The target is N-acetylneuraminate epimerase from Bacteroidales, possibly a single domain of it: MDFYKYSPQTDTWETGVSIQGTKRGNATSFVINNKAYVVGGINNATYPTDFWMFDPDTQTWEQKAHIGDKTDSDFDDDYTTIARLNTVSFVINGLGYLSTGETGSLNSYTWEYNPTTDRWTQRTSFEGSARTGAVGFSIDNRGFVLTGVGSTTSTSLYFDDMWEFKPRDEYSEYD
The binder is an 81-residue minibinder, and this starting design is the first baseline: QREEIIEAALKLIEKLAKKYSPKDPKYRSAITSLIKALASLPEDPNAKVALLYSDKDGENKLKVMTAKEAYEIAEAILENQ

Predicted structure:
């Protein structure tokens, strides 16, 4: 049952478009320049590496550069941690960001996407405890990470905190 | 006015985040998509936002709408529980 279709006003909610490429659960999306990007997630215990953009004006999909092809030896190390599930994502100053999430273990890696170059750049990792299933959003060009679950241990750790995300801050004061 | 819109968006974001647990993977993409859409509202209610969800048949779908439209959906969901 779709929770949004259960609403009285949306009982007949219009369906969206089908996602191109690999089917995936727990992926994320972000919008830059009125184009929607879909990245990450999980499909049958694998982490899809195809990366797609949807243009709502033309109703067409365009495949972007893969975010980790283990068969390309020279560049796989640069993109080894982009593909994962349950990440947060935001757009800050026209750039996309992925952070937090898991690939079997939690991680705090942060990756920045530049749609002009179709390239990802690793940025400052998330500063809070590693987590999955957190909520990310940006407001006033500032990114925030809310809640999530720490792995861990014999118990699941639910966070009730909120962090401001600063992926391009130089927190080293040393030269 | 802008500050009021930010506060309204943050309140709905908090309510949505509390309503659906991180342990509920079926609706997680839709909830997190909606939260991001609400956060876009103060900058531009006509900004395009994307909702990522699974339909009743389990198919992955993407729906692009305005931040204002997403806000109305979120408000309706929270009010008509």
């Amino acid at each position: 049952m779709d929770f949004y279709k259960y609403s009285p006003q949306t009982d007949t909610w219009e369906t969206g478009v089908s996602i191109q490429g690999t089917k995936r659960g727990n992926a994320t999306s972000f919008v830059i320049n009125n184009k929607a990007y879909v990245v990450g997630g999980i499909n049958n215990a694998t982490y899809p590496t195809d990366f797609w953009m949807f243009d709502p004006d033309t109703q067409t999909w365009e495949q972007k550069a893969h975010i980790g092809d283990k068969t390309d030896s020279d560049f796989d190390d640069d993109y080894t941690t982009i593909a994962r599930l349950n990440t947060v994502s935001f757009v800050i100053n026209g750039l996309g960001y992925l952070s937090t999430g898991e690939t079997g273990s939690l991680n705090s890696y942060t990756w920045e996407y530049n749609p002009t170059t179709d390239r990802w750049t690793q940025r400052t990792s998330f500063e809070g405890s590693a987590r999955t299933g957190a909520v990310g959003f940006s407001i006033d060009n500032r990114g925030f990470v809310l809640t999530g679950v720490g792995s861990t241990t014999s118990t699941s750790l639910y966070f009730d905190d909120m962090w401001e995300f600063k992926p391009r801050d130089e927190y080293s004061e040393y030269d | 006015q802008r500050e009021e819109i930010i506060e309204a968006a943050l309140k709905l974001i908090e309510k949505l985040a509390k309503k659906y647990s991180p342990k509920d993977p079926k609706y997680r993409s839709a909830i997190t998509s909606l939260i991001k859409a609400l956060a876009s509202l103060p900058e531009d209610p006509n900004a395009k936002v994307a909702l990522l969800y699974s339909d009743k048949d389990g198919e992955n779908k993407l729906k692009v709408m305005t931040a204002k439209e997403a806000y109305e959906i979120a408000e309706a969901i929270l009010e008509n529980q």
Every structure and every binding outcome described here comes from computation, not from an experiment.

The first mutant carries two mutations, glycine in place of Ala30 on helix 2 and valine in place of Ile77 on helix 3. Predicted binding is unchanged, so the baseline stays as it is. In the baseline, both side chains pack against target Phe3. Gly30 only grazes target Trp13, while Val77 packs on target Tyr6 instead. The whole pose shifts: binder Tyr27 and Ile31 also leave Phe3, and binder Asn60 gains contacts with target Arg24 and Gly25. Both mutations trim nonpolar side chains, and the new contacts probably make up for what is lost.

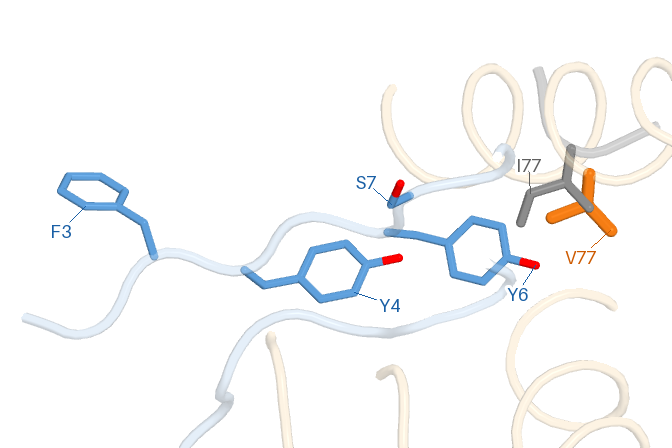
Valine in place of Ile77, with target Phe3, Tyr4, Tyr6 and Ser7; the old side chain is gray, the new one orange and the target's residues blue. Each close-up shows one of several predicted models, with close polar atoms joined by dashes; the discussion ignores those that don't recur across predictions.

Next come methionine in place of Lys23, in the loop after helix 1, and asparagine in place of Tyr53, on strand 1. This mutant is predicted to bind about as well as the baseline, which is kept. Lys23 has no lasting contact with the target, whereas Met23 packs on target Gly148, Val149 and Tyr158. Tyr53 packs on target Tyr4 and hydrogen-bonds to the backbone of target Gly16; Asn53 hydrogen-bonds to Tyr4 and packs on Tyr4 and Trp13. Meanwhile binder Pro22 loses Val149 and Tyr158, two of the residues Met23 picks up. The likely reading is that one nonpolar contact replaces another, for little net gain.

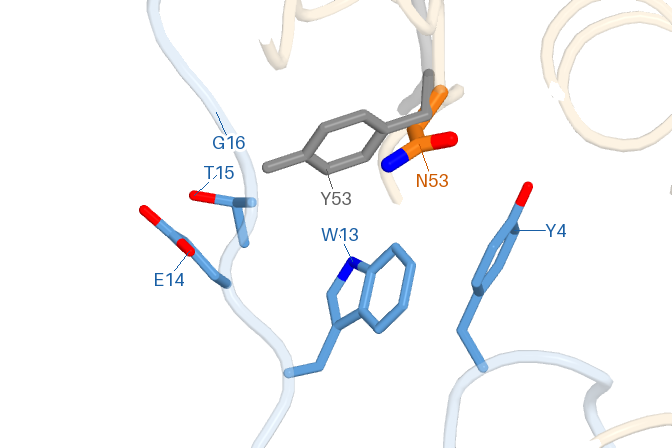
Asparagine in place of Tyr53, with target Tyr4, Trp13, Glu14, Thr15 and Gly16.

Now take phenylalanine in place of Ile31, on helix 2, together with alanine in place of Tyr53. Again predicted binding is unchanged, and the baseline carries on without these mutations. Ile31 packs on target Phe3, but Phe31 merely grazes target Val135. Ala53 packs on target Trp13 and gives up the hydrogen bond to Gly16. The pose shifts here too, and binder Tyr27, Ala30 and Leu34 all come away from Phe3. That looks like a real loss, and the contacts don't explain why it costs nothing in the prediction.

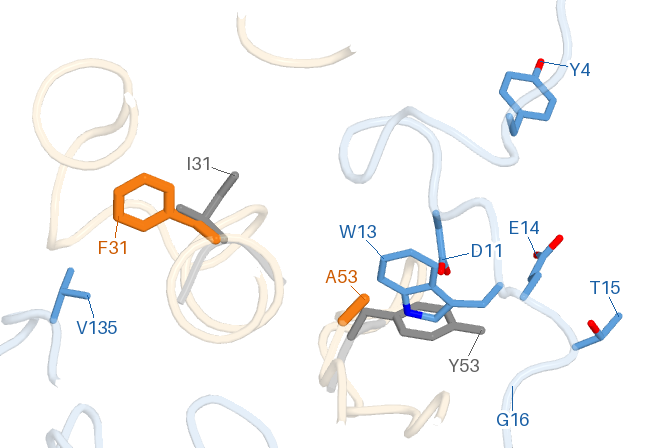
Alanine in place of Tyr53 and phenylalanine in place of Ile31, with target Tyr4, Asp11, Trp13, Glu14, Thr15, Gly16 and Val135.

Another mutant pairs glutamine in place of Lys26, in the loop before helix 2, with tyrosine in place of Ile73, on helix 3. The complex is predicted to be neither stabilized nor destabilized, and the baseline remains. Lys26 has no steady partner, and Gln26 makes only slight contact with target Phe3. At position 73, isoleucine and tyrosine both pack on target Trp13. Elsewhere, Ile31 and Leu34 lose Phe3, while the backbone of binder Ala50 gains a hydrogen bond to target Ser29. Either side chain at 73 can offer Trp13 a nonpolar surface, which may be why the swap is neutral.

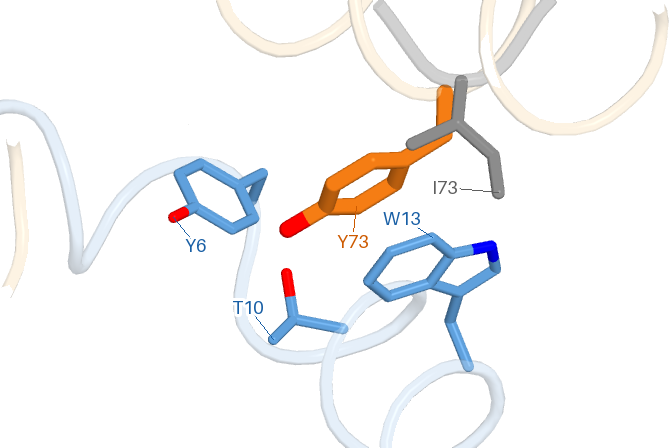
Tyrosine in place of Ile73, with target Tyr6, Thr10 and Trp13.

Consider lysine in place of Tyr27, in the loop, and glutamine in place of Arg28, at the start of helix 2. Predicted binding is unchanged once more, so neither mutation is carried forward. Tyr27 packs on target Asp2 and Phe3, but Lys27 finds no steady contact. Arg28 hydrogen-bonds to target Asn86 and to the backbone of Gly133 and Ala134; Gln28 keeps only the bond to the Gly133 backbone. A cost might be expected from so many lost contacts, and nothing in the interface explains its absence.

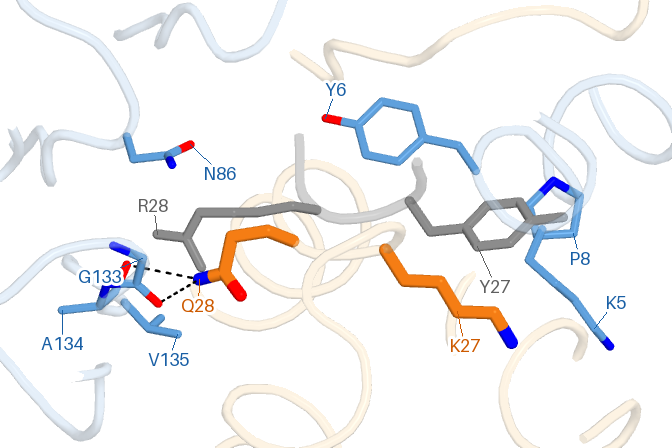
Glutamine in place of Arg28 and lysine in place of Tyr27, with target Lys5, Tyr6, Pro8, Asn86, Gly133, Ala134 and Val135.

The next mutant has arginine in place of Lys36 and glutamine in place of Pro42, both on helix 2. Predicted binding is reduced, and the baseline stands. Lys36 hydrogen-bonds to target Thr28 and Ser89 and to the backbone of Ser29, and packs on Phe137. Arg36 keeps the bonds to Ser29 and Ser89 but loses Thr28 and Phe137. Residue 42 lightly touches target Ile139 in either form. Arginine's larger size may suit this site less well, though the two mutations aren't tested apart.

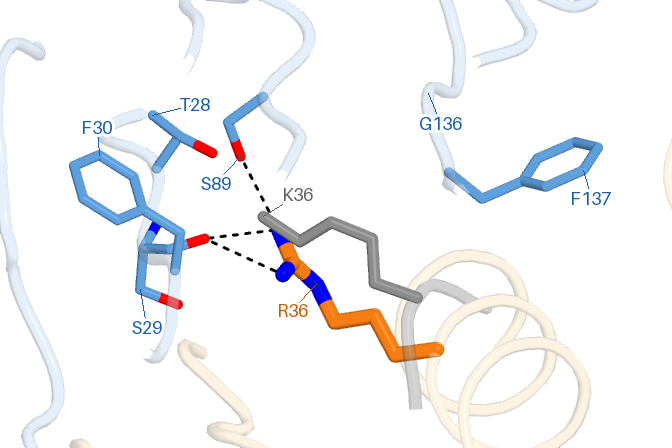
Arginine in place of Lys36, with target Thr28, Ser29, Phe30, Ser89, Gly136 and Phe137.

Here the mutations are phenylalanine in place of Glu14, on helix 1, and arginine in place of Lys61, on strand 2. Predicted binding is improved, and both mutations enter the new baseline. Glu14 has no steady contact with the target, while Phe14 packs on target Leu146 and Met162. Residue 61 packs on target Gly16 and Val17 before and after; lysine's hydrogen bond to Ser18 gives way to arginine's bond to the Gly16 backbone. A nonpolar aromatic ring plausibly suits the nonpolar Leu146 and Met162 better than a charged glutamate does. Still, the pair shares the credit.

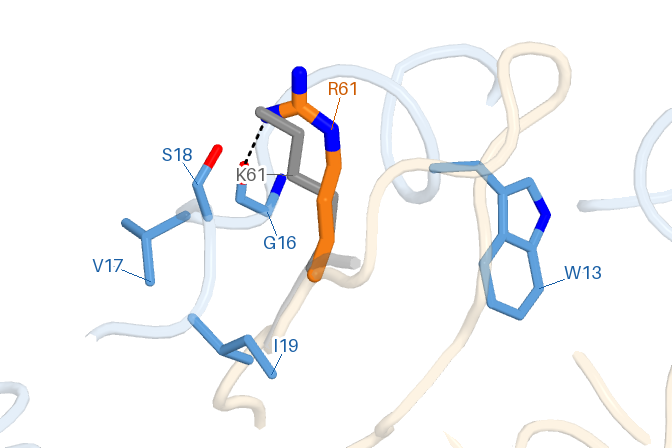
Arginine in place of Lys61, with target Trp13, Gly16, Val17, Ser18 and Ile19.

On that new baseline, try tyrosine in place of Lys48, on strand 1, and aspartate in place of Gln81, at the chain's end. This mutant is predicted to destabilize the complex strongly, and the baseline is unchanged. Lys48 packs on target Asn34. Tyr48 still does, and adds packing on Pro56 and a hydrogen bond to Asp57. Residue 81 has no steady contact either way. On paper the local interface is richer, so the contacts don't explain the large loss.

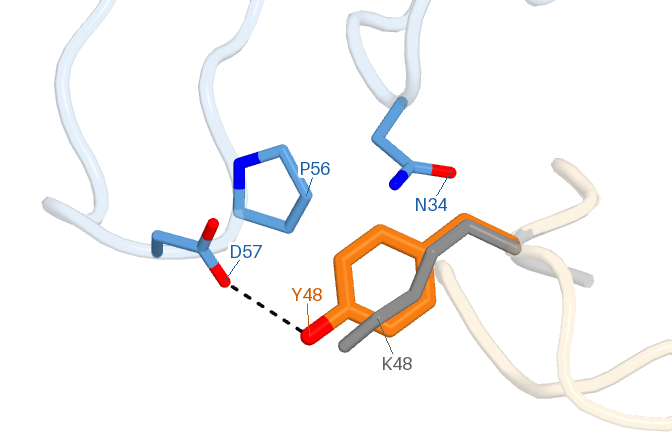
Tyrosine in place of Lys48, with target Asn34, Pro56 and Asp57.

Serine in place of Arg2, on helix 1, is combined with threonine in place of Ser54, on strand 1. Predicted binding is unchanged, and the baseline holds. Arg2 forms a salt bridge with target Asp140, and Ser2 touches nothing steadily. At position 54 the binder's backbone hydrogen-bonds to target Tyr4 with either side chain. Elsewhere, binder Lys48 gains a salt bridge with target Asp57. One charge pair may be compensating for the other.

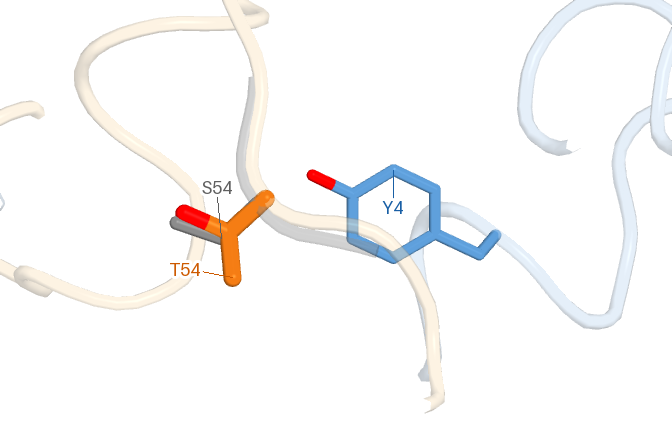
Threonine in place of Ser54, with target Tyr4.

The following mutant has serine in place of Ile13, on helix 1, and phenylalanine in place of Leu34, on helix 2. Predicted binding is reduced, leaving the baseline where it was. Ile13 packs on target Phe137, and Ser13 has no steady contact. Leu34 only grazes Phe3 in this baseline, whereas Phe34 packs on both Phe3 and Trp13. Helix 1 also suffers around the change: binder Leu10 loses Ile139 and Phe14 loses Met162. A small, polar serine is probably a poor substitute for isoleucine beside Phe137, although Phe34 could contribute to the loss.

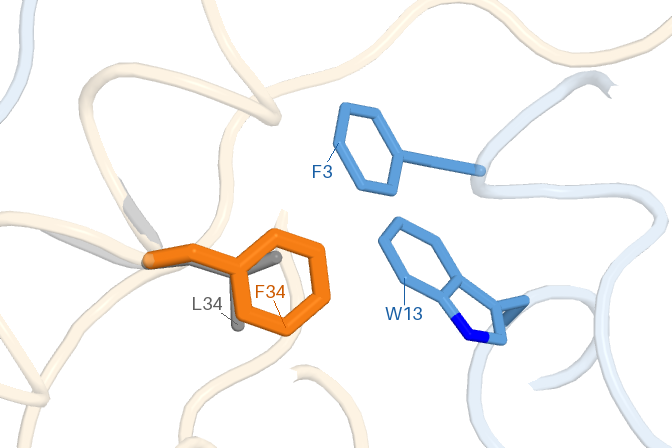
Phenylalanine in place of Leu34, with target Phe3 and Trp13.

Two loop mutations come together now: phenylalanine in place of Tyr20 and lysine in place of Tyr27. The mutant is predicted to destabilize the complex, and the baseline is retained. Tyr20 packs on target Phe3, but Phe20 loses that contact. Tyr27 now packs on Met1, Phe3 and Tyr4 and hydrogen-bonds to the Met1 backbone; Lys27 keeps only the packing on Met1. Losing both tyrosines from the aromatic Phe3 region may be what hurts. Lys27 is neutral earlier, but with a different partner and baseline.

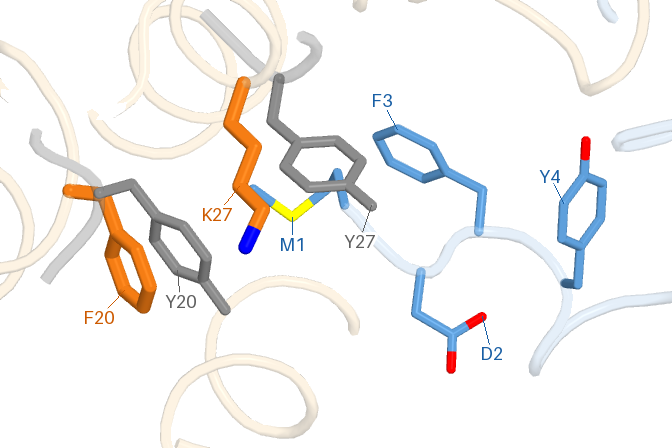
Lysine in place of Tyr27 and phenylalanine in place of Tyr20, with target Met1, Asp2, Phe3 and Tyr4.

Helices 2 and 3 change next, with valine in place of Ala30 and tryptophan in place of Glu72. Predicted binding is reduced, and neither mutation is kept. Ala30 packs on target Phe3, while Val30 just touches Trp13. Trp72 takes up packing on Phe3, where Glu72 had only faint contact with Pro8 and Gln9. So the Phe3 contact changes hands rather than disappearing. The added bulk may crowd this region, but that is a guess the contacts can't settle.

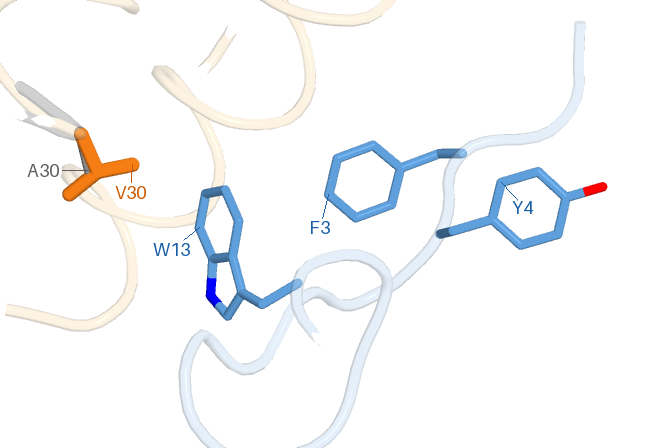
Valine in place of Ala30, with target Phe3, Tyr4 and Trp13.

Staying on helix 3, this mutant has isoleucine in place of Glu69 and valine in place of Ile73. Predicted binding is strongly reduced, and the baseline persists. Glu69 faintly touches target Gln9, and Ile69 touches nothing steadily. Ile73 packs on Pro8 and Thr12 in this baseline; Val73 packs on Tyr6 and Trp13 instead. Binder Arg28 also loses its hydrogen bond to Asn86. These changes look too modest to explain so large a drop.

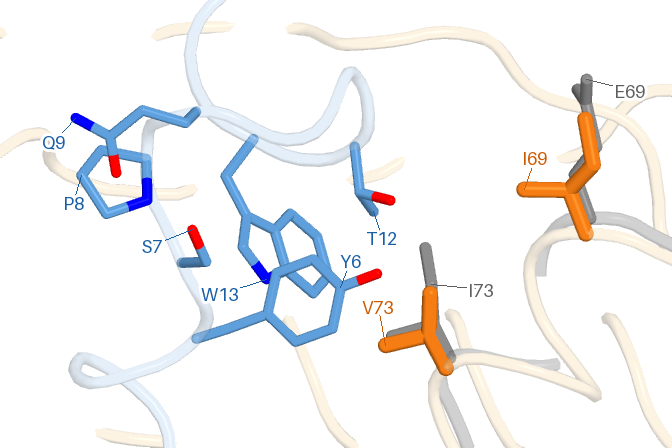
Valine in place of Ile73 and isoleucine in place of Glu69, with target Tyr6, Ser7, Pro8, Gln9, Thr12 and Trp13.

Position 36 returns, with glutamine in place of Lys36, alongside tyrosine in place of Asn60, on strand 2. This mutant is predicted to stabilize the complex, and both mutations join the baseline. Gln36 hydrogen-bonds to Ser89 and to the backbone of Ser29 and Ser89, giving up Thr28 and Phe137. Residue 60 keeps its backbone pairing with target Ile19. Tyr60 also packs on Ile19, Arg24, Gly25 and Ala27, and hydrogen-bonds to the backbone of Asn26 and Ala27. A larger side chain that is both aromatic and polar likely helps at this loop, but the gain belongs to the pair.

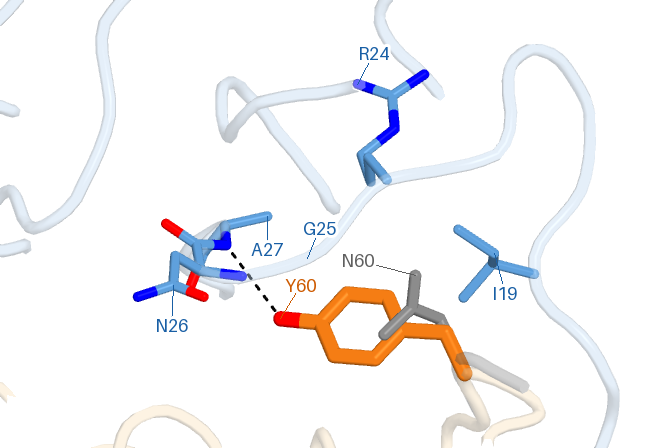
Tyrosine in place of Asn60, with target Ile19, Arg24, Gly25, Asn26 and Ala27.

Then tyrosine in place of Phe14 meets tryptophan in place of Tyr53. Predicted binding is strongly reduced, so the baseline keeps Phe14 and Tyr53. Phe14 packs on Leu146 and Met162, whereas Tyr14 only brushes target Asp160. Tyr53 packs on Trp13 and hydrogen-bonds to the backbone of Thr12, Trp13 and Gly16; Trp53 retains just packing on Gly16. Tyrosine's added polarity may suit the nonpolar spot at 14 poorly, but the two losses can't be separated.

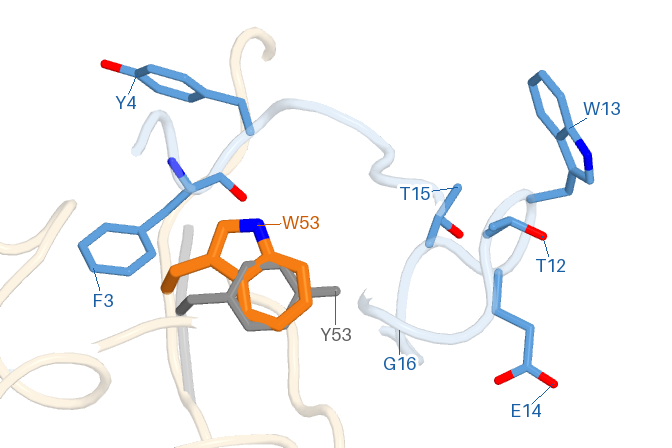
Tryptophan in place of Tyr53, with target Phe3, Tyr4, Thr12, Trp13, Glu14, Thr15 and Gly16.

The best design overall is therefore the baseline with Phe14, Gln36, Tyr60 and Arg61, and its predicted binding is far better than the starting design's: QREEIIEAALKLIFKLAKKYSPKDPKYRSAITSLIQALASLPEDPNAKVALLYSDKDGEYRLKVMTAKEAYEIAEAILENQ

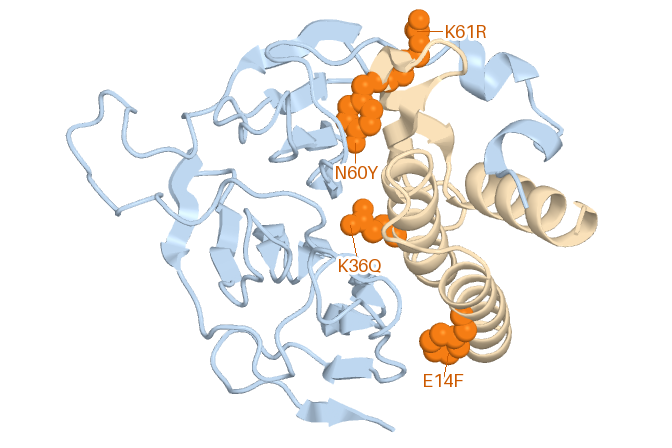
The whole final complex, with the target pale blue, the binder pale orange and the side chains that differ from the start shown as orange spheres.

So what does this target want from a binder? The predictions favor a nonpolar helix 1 face: Leu10 and Ile13 against target Phe137, and Phe14 against Leu146 and Met162. Serine at 13 and tyrosine at 14 both appear in weaker mutants, each with a second mutation. Around target Phe3, the final design gathers Tyr20, Tyr27, Ala30, Ile31, Leu34 and Ile77. Some of these contacts can go at no predicted cost, but removing both tyrosines is unfavorable.

Beside target Ser29 and Ser89, position 36 calls for a hydrogen-bonding side chain, with glutamine favored over arginine as far as paired mutations can show. On strand 2, Tyr60 covers the target loop from Arg24 to Ala27, and Arg61 lies along Gly16 and Val17. Tyr53 is harder to judge: asparagine and alanine are neutral in the starting design, while tryptophan arrives with a large loss shared with Tyr14.

The predictions advise against polar groups on the nonpolar helix 1 face, and urge caution with added bulk at 30 and 72. Lys48, Glu69 and Ile73 are best left alone for now, since mutants changing them can fall sharply for reasons the contacts don't reveal.